Engineer: The target is a bacterial ribonuclease H: MIEIYTDGGYCIPKEIGGWAMVVVVDDRVKYTKSDTVKNSTSNRMEMTAFLTALQYTDEPVTIITDSNYVVQGYNNWSHNWKKKNWKKSDGKEILNKDLWEAIDAARRDNVTVRWTKGHSKAGTREARYNELVDSLTRNYI

The starting design is a 90-residue minibinder: MEEEKYKLVSELVEASEAFYPEAESEENYSASPEEYQRIAEGSSQEEVVRVVRHILKNIGDKEERIKILSGLLKSEKSQKAIEEVLRSLQ

Folding the sequences together gives this model.
Amino acid sequence: MIEIYTDGGYCIPKEIGGWAMVVVVDDRVKYTKSDTVKNSTSNRMEMTAFLTALQYTDEPVTIITDSNYVVQGYNNWSHNWKKKNWKKSDGKEILNKDLWEAIDAARRDNVTVRWTKGHSKAGTREARYNELVDSLTRNYI
Amino acid sequence: MEEEKYKLVSELVEASEAFYPEAESEENYSASPEEYQRIAEGSSQEEVVRVVRHILKNIGDKEERIKILSGLLKSEKSQKAIEEVLRSLQ
């Protein structure tokens, strides 16, 4: 089973963000990727990490994130936005339309998206991998 | 809070609307007004200008933008930053 942990963050005053993903296969880190991005937002960093994870493989995967925005957007909100041609109830474009369109284009039936608690001290396997991806994300500072 | 400070924030938000259209409330931004105040307090004057621009660009709800920016007016540094951004939009 392939698990991909994603995370993103953004430092508003310094106008720099980072994102990361950690690919886990059979309880071993197989691959990591991270990058920094200027002039963005925390949610866009989370979405960039998530999109990268969606595009990593065509195999069945579980993607784990502490971003409620990504989990709710992918599993729930984007369905209605797509029906409304990516527009809000007032007729204006949704925020982050470019990334939501890319995510929709990469959507597959064999992907499970699951939330995890950020900054957990539980000592679980999931908490450790989430801590790892968080540490890679914070390298942008 | 003084009517002049409210007018400053209101004028900034109105001037910025041509550049940054509103978003749906479901696209919630998680930071509180108090968190923005802490960020601004720990930032240089130039950094606070960036914070103000970030709020205008990325917080899609007009009422929320006004609320956050109004909370920043407690600081002379942030007031100057708001004035600077307003000037740049005119």
């Amino acid at each position: 089973m392939i698990e991909i942990y994603t995370d993103g963050g953004y430092c508003i005053p310094k106008e720099i963000g980072g994102w990361a993903m950690v690919v886990v296969v059979d309880d071993r880190v197989k691959y990591t990727k991270s990058d920094t991005v200027k002039n963005s937002t925390s949610n866009r960093m989370e979405m960039t990490a998530f999109l990268t994870a969606l595009q990593y493989t065509d195999e069945p995967v579980t993607i784990i994130t502490d971003s409620n925005y990504v989990v709710q957007g992918y599993n729930n909100w984007s369905h209605n936005w797509k029906k409304k041609n990516w527009k809000k109830s007032d007729g204006k474009e949704i925020l982050n339309k470019d990334l939501w369109e890319a995510i929709d284009a990469a959507r597959r039936d064999n992907v499970t998206v699951r939330w995890t608690k950020g900054h957990s001290k539980a000592g679980t396997r999931e908490a450790r991998y989430n801590e790892l991806v968080d540490s890679l994300t914070r390298n942008y500072i | 809070m003084e009517e002049e400070k409210y007018k400053l924030v209101s004028e900034l938000v109105e001037a910025s609307e041509a550049f940054y259209p509103e978003a749906e409330s479901e696209e919630n931004y998680s930071a509180s007004p108090e968190e923005y105040q802490r960020i601004a307090e720990g930032s240089s004057q130039e950094e606070v200008v960036r914070v103000v621009r970030h709020i205008l660009k990325n917080i899609g709800d007009k009422e929320e933008r006004i609320k956050i920016l109004s909370g920043l007016l407690k600081s002379e540094k942030s007031q100057k930053a708001i004035e600077e951004v307003l000037r740049s939009l005119q």

Where do they meet?

Analyst: A binder loop, including Glu22, Ala23, Glu24 and Glu27, runs along target Trp81, Lys88, Ser89, Ile94 and Leu95. Two binder helices cover the target's Tyr10, Ile12, Pro13, Lys14, Glu15 and Thr41. All structures and outcomes here are predicted rather than measured, and real binding may differ. Each mutant is compared with the parent, the best binder so far.

Engineer: Suppose A23L/E27A were present. Would predicted binding be poorer?

Analyst: Yes, poorer. In the parent, Ala23 touches target Leu95, while Glu27 lies against target Trp81, Ile94 and Leu95 and hydrogen-bonds to Leu95's backbone. Alanine cannot make that side-chain bond, but either mutation could be responsible. The mutant has no reliable placement.

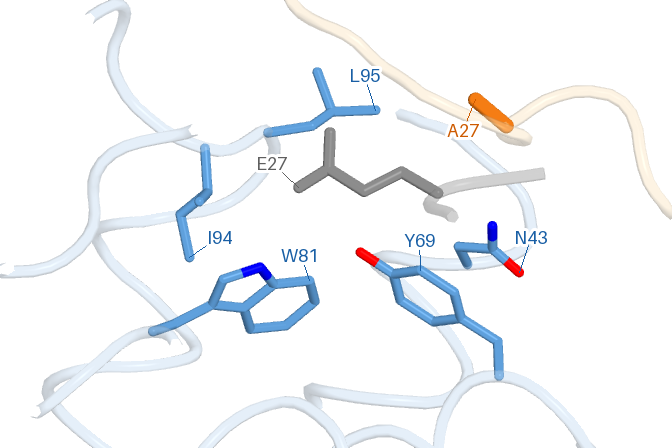
E27A overlaid on the parent's pose, with the old side chain gray, the new one orange, and target residues including Trp81, Ile94 and Leu95 blue. Each close-up shows one of several predicted models, with close polar atoms joined by dashes; the text counts only contacts that most of the models share.

Engineer: Is E27R expected to keep, gain or lose binding?

Analyst: Likely to lose it, and the binding mode becomes uncertain. Arginine is longer, positive, and cannot accept a hydrogen bond from target Leu95's backbone, so it probably substitutes badly for glutamate.

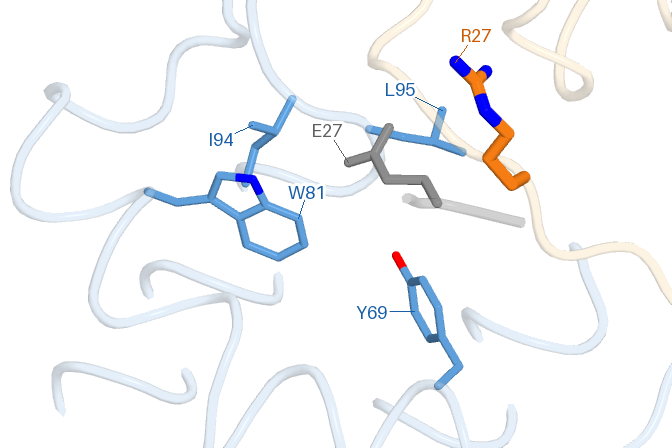
E27R overlaid on the parent's pose near target Trp81, Ile94 and Leu95.

Engineer: Should E24L bind worse than the parent?

Analyst: Yes, the prediction is worse, with no dependable pose. Glu24 rests against target Lys88 and hydrogen-bonds to Ser89's side chain and backbone. Leucine presumably forfeits those polar links.

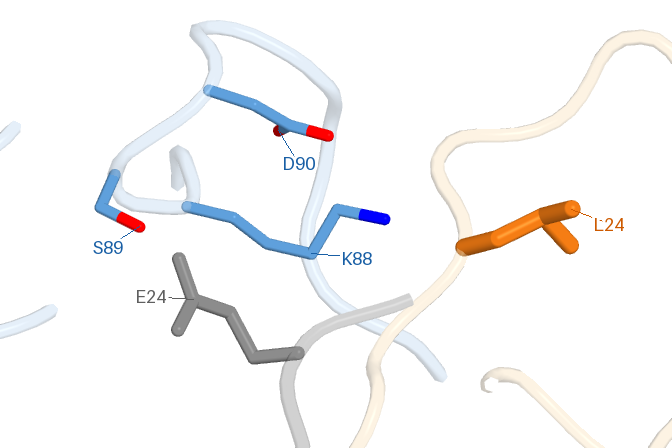
E24L overlaid on the parent's pose near target Lys88, Ser89 and Asp90.

Engineer: Suppose we have I39L. Is predicted binding weaker?

Analyst: Yes, weaker. Ile39, in the second helix, sits against target Pro13, and with leucine the complex is uncertain. Both are hydrophobic and equal in size, so the branching may matter.

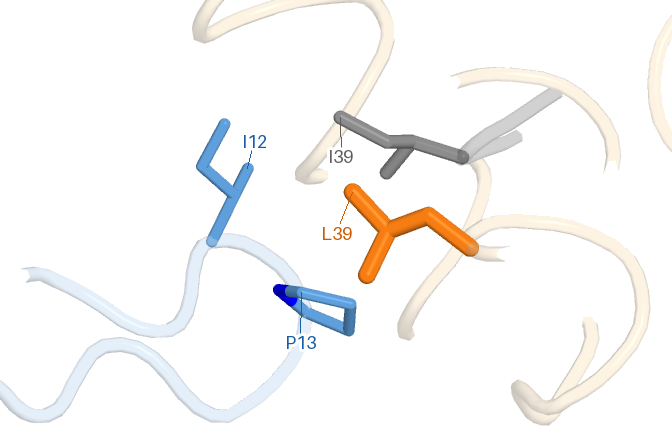
I39L beside target Ile12 and Pro13.

Engineer: Would Y29L keep, gain or lose binding?

Analyst: Likely to keep it. Tyr29, in the loop, has no consistent target contact in this parent. Leucine reaches target Tyr69, but Glu27 stops resting against target Leu95, perhaps an even trade. The parent stays.

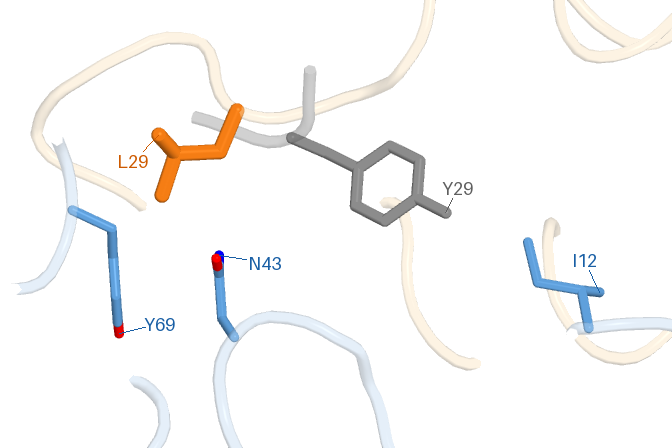
Y29L near target Ile12, Asn43 and Tyr69.

Engineer: Should E22I rank below the parent?

Analyst: Yes, it is predicted to bind worse, without a settled position. Glu22 hydrogen-bonds to target Lys88 through its backbone, which isoleucine also has, so that contact hardly explains it. Losing negative charge near the target's lysines may.

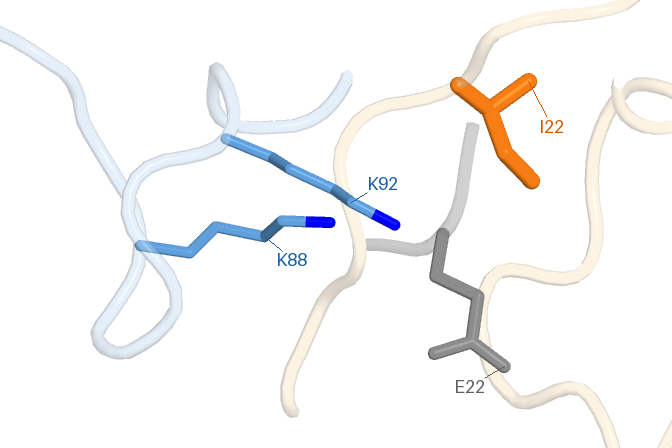
E22I overlaid on the parent's pose near target Lys88 and Lys92.

Engineer: With E26F/E27D/E47Q, would the binder be poorer?

Analyst: Yes, in the prediction, and its placement is unclear. Glu26 only grazes target Trp77. Aspartate shortens Glu27's reach toward target Leu95, and glutamine removes the charge behind Glu47's salt bridge with target Lys14. Their effects cannot be separated.

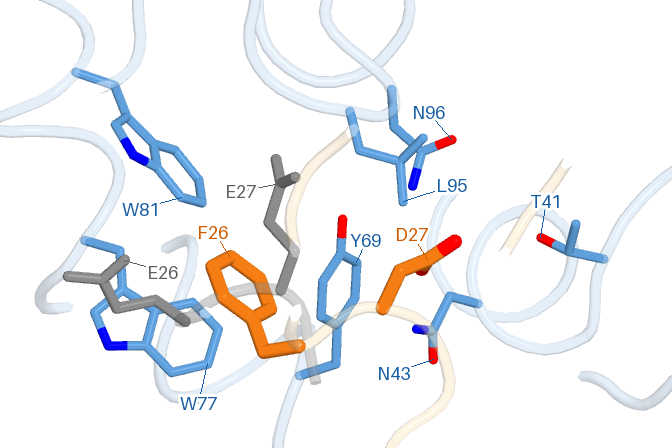
E26F and E27D overlaid on the parent's pose near target Trp77, Trp81 and Leu95.

Engineer: What is expected of S32N/R50I/D61S?

Analyst: A large gain in predicted binding, making it the new parent. In the third helix, Arg50 hydrogen-bonds to target Pro13's backbone and forms a salt bridge with target Glu15. Isoleucine trades those for nonpolar contact with both residues. Loop positions 32 and 61 make no steady target contact before or after.

Elsewhere, Glu22 gains a salt bridge with target Lys92, Glu24 forms backbone-to-backbone hydrogen bonds with target Glu93 and Leu95, and Glu27 leaves Leu95. The resettled loop may contribute, but no single mutation can take the credit.

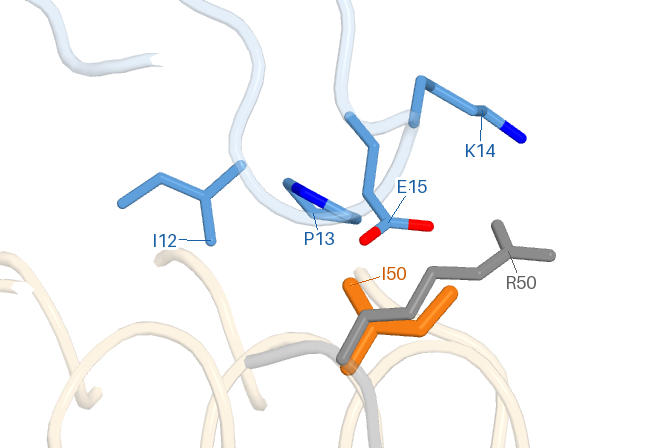
R50I beside target Ile12, Pro13, Lys14 and Glu15.

Engineer: Should E47I/I50M bind worse than this new parent?

Analyst: Yes, far worse by prediction, with no trustworthy pose. Glu47 touches target Pro13 and pairs with Lys14, and isoleucine cannot keep that salt bridge. Flexible methionine may also fit target Pro13 and Glu15 less well than Ile50.

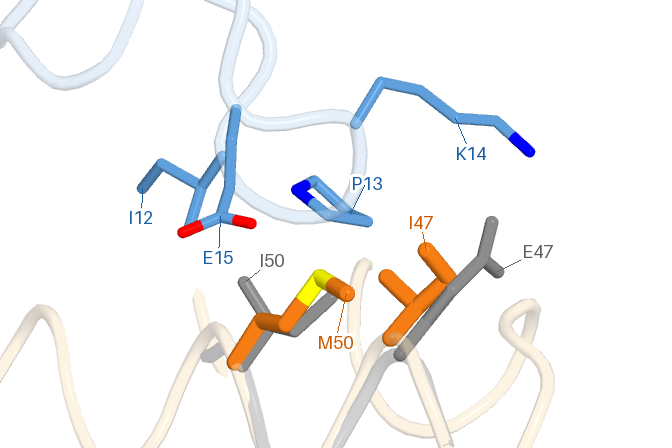
E47I/I50M overlaid on the parent's pose near target Pro13, Lys14 and Glu15.

Engineer: Suppose E24Q/E27K were present. Would predicted binding suffer?

Analyst: Yes, greatly, and the docking becomes unreliable. Glu24 touches target Lys88, and its backbone bonds to target Glu93 and Leu95 should remain possible with glutamine. Glu27 now lacks steady contacts. The shift toward positive charge near target lysines is a plausible cause.

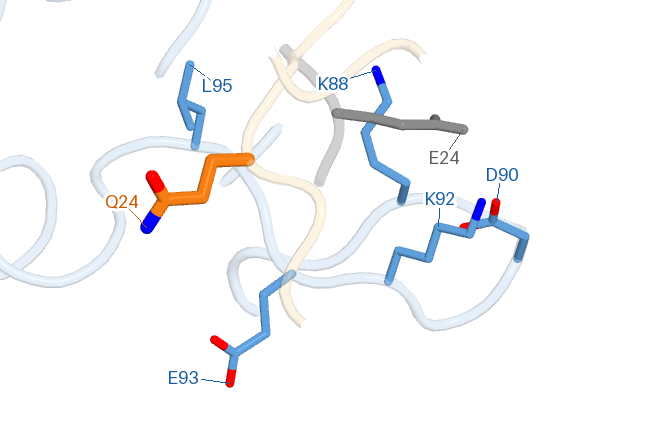
E24Q overlaid on the parent's pose near target Lys88, Lys92, Glu93 and Leu95.

Engineer: Does E26K keep, gain or lose binding?

Analyst: It is likely to lose a great deal, with no clear placement. Glu26 now lies against target Trp77. Lysine can sit well on an aromatic ring, so repulsion from target Lys88 and Lys92 seems the likelier problem.

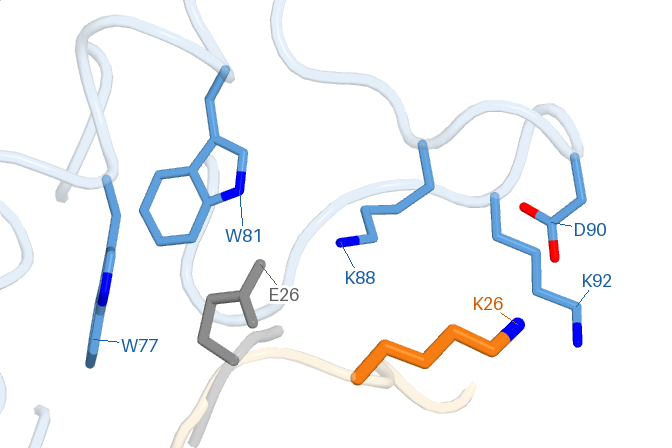
E26K overlaid on the parent's pose near target Trp77, Trp81, Lys88 and Lys92.

Engineer: Should S43I/I50L/V51K fall behind the parent?

Analyst: Yes, far behind in predicted binding, and the pose is doubtful. Ser43 only brushes target Pro13, Ile50 contacts Pro13 and Glu15, and Val51 covers target Ile12 and Pro13. Lysine on that hydrophobic patch is the natural suspect, though nothing isolates it.

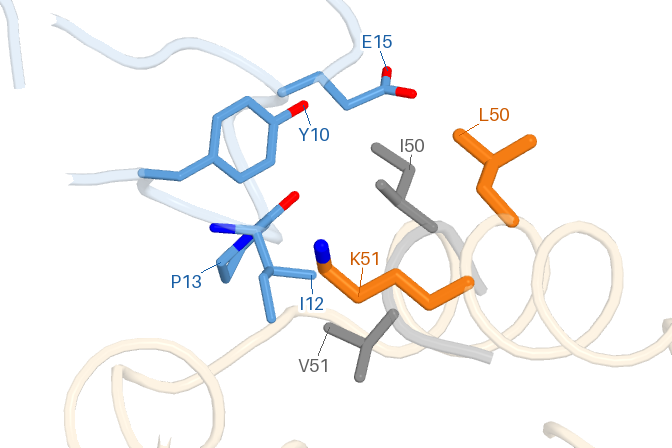
I50L and V51K overlaid on the parent's pose near target Ile12, Pro13 and Glu15.

Engineer: Suppose we add F19K/V48T. Is the binder poorer?

Analyst: No, it is predicted to be better, and becomes the parent. Neither position, in the first and third helices, steadily touches the target before or after. Binder Ser25 gains contact with target Leu95, but the contacts do not show how these mutations help.

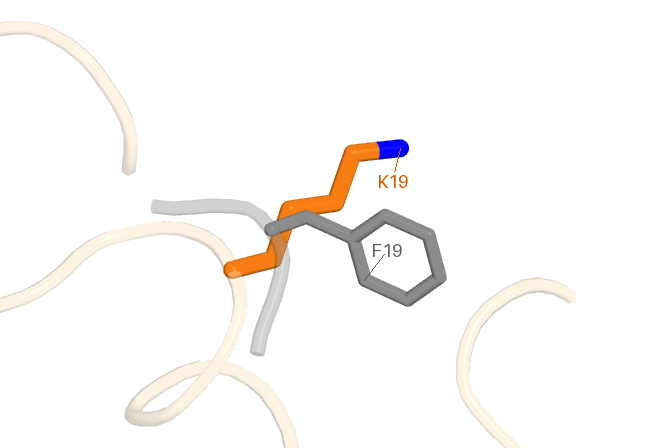
F19K, with no target residue close enough to draw.

Engineer: Is A23M expected to keep, gain or lose binding?

Analyst: Likely to gain, so it is carried forward. Alanine touches only target Leu95, whereas methionine also reaches target Glu93. The longer, flexible side chain probably covers this surface better, even though binder Glu26 loses contact with target Trp81.

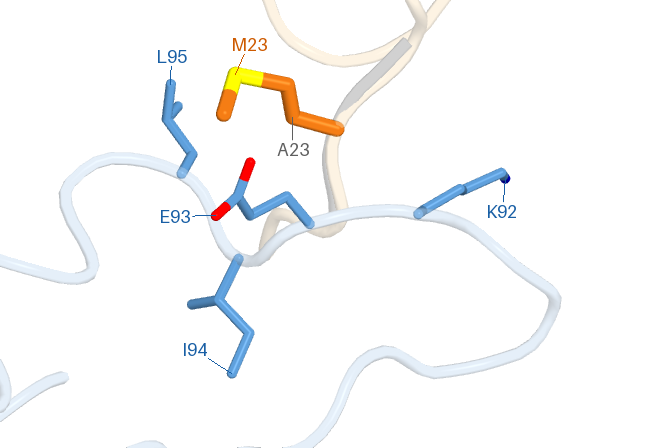
A23M beside target Lys92, Glu93, Ile94 and Leu95.

Engineer: Should M23Y bind worse than that parent?

Analyst: Yes, the model has it far worse. Tyrosine keeps target Leu95 but loses Glu93. Binder Glu26 regains target Trp81, yet Glu22 loses target Lys92, and Glu24 loses both its contact with target Ile94 and its backbone bond to Glu93. The bulky, rigid ring seems to displace the loop.

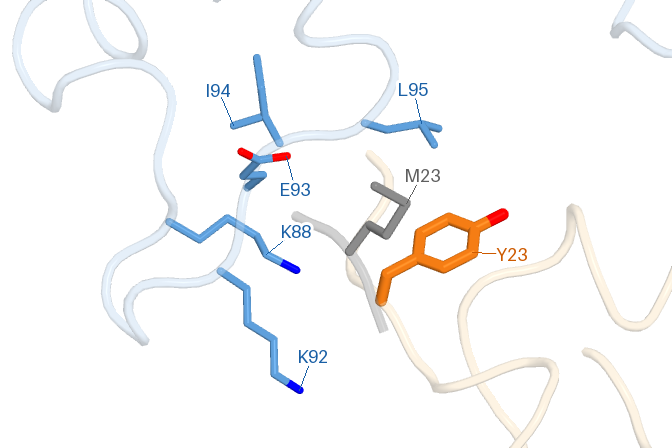
M23Y near target Lys92, Glu93, Ile94 and Leu95.

Engineer: Suppose H54F/G60D were present. Would predicted binding be poorer?

Analyst: Yes, much poorer. Phenylalanine keeps His54's contacts with target Tyr10, Ile12 and Thr41, and loop position 60 still only skims target Leu95. Binder Glu27 gains target Trp77, but Glu24 loses target Ile94 and its backbone bonds to Glu93 and Leu95. That may account for the drop, though which mutation disturbs the loop is unclear.

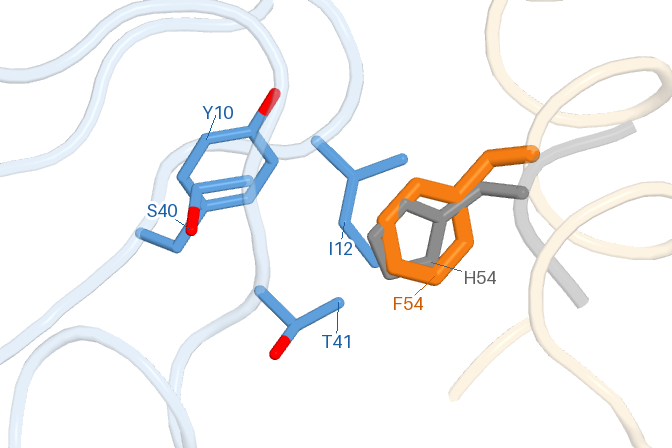
H54F beside target Tyr10, Ile12, Ser40 and Thr41.

Engineer: Which design is best overall?

Analyst: The one carrying F19K/A23M/S32N/V48T/R50I/D61S. It has a confidently modelled interface and is predicted to bind far better than the starting design.

Its sequence is: MEEEKYKLVSELVEASEAKYPEMESEENYSANPEEYQRIAEGSSQEETVIVVRHILKNIGSKEERIKILSGLLKSEKSQKAIEEVLRSLQ

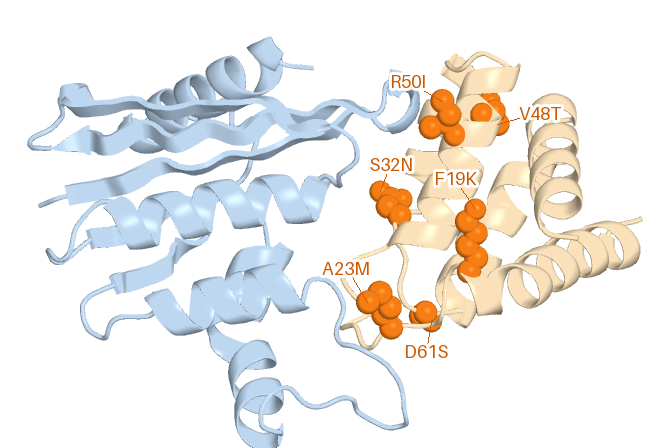
The final complex, target pale blue and binder pale orange, with side chains that differ from the start as orange spheres.

Engineer: So what does this target want from a binder?

Analyst: The predictions favor a largely hydrophobic cover for target Ile12 and Pro13, supplied by binder Tyr36, Ile39, Ile50 and Val51. Beside it, binder Glu47 pairs with target Lys14, His54 meets target Tyr10, Ile12 and Thr41, and Asn58 also touches Thr41.

They also favor an acidic loop, with binder Glu22 against target Lys92 and Glu24's backbone bonded to target Glu93 and Leu95. Position 23 does best with flexible methionine, while binder Glu26 and Tyr29 rest on target Trp77.

They disfavor positive charge at binder positions 26 and 27, hydrophobic replacements for Glu22 or Glu24, tyrosine at 23, and even leucine for Ile39. Changes to Glu47, Val51 and His54 appear only in losing combinations, so the case for preserving those is less certain.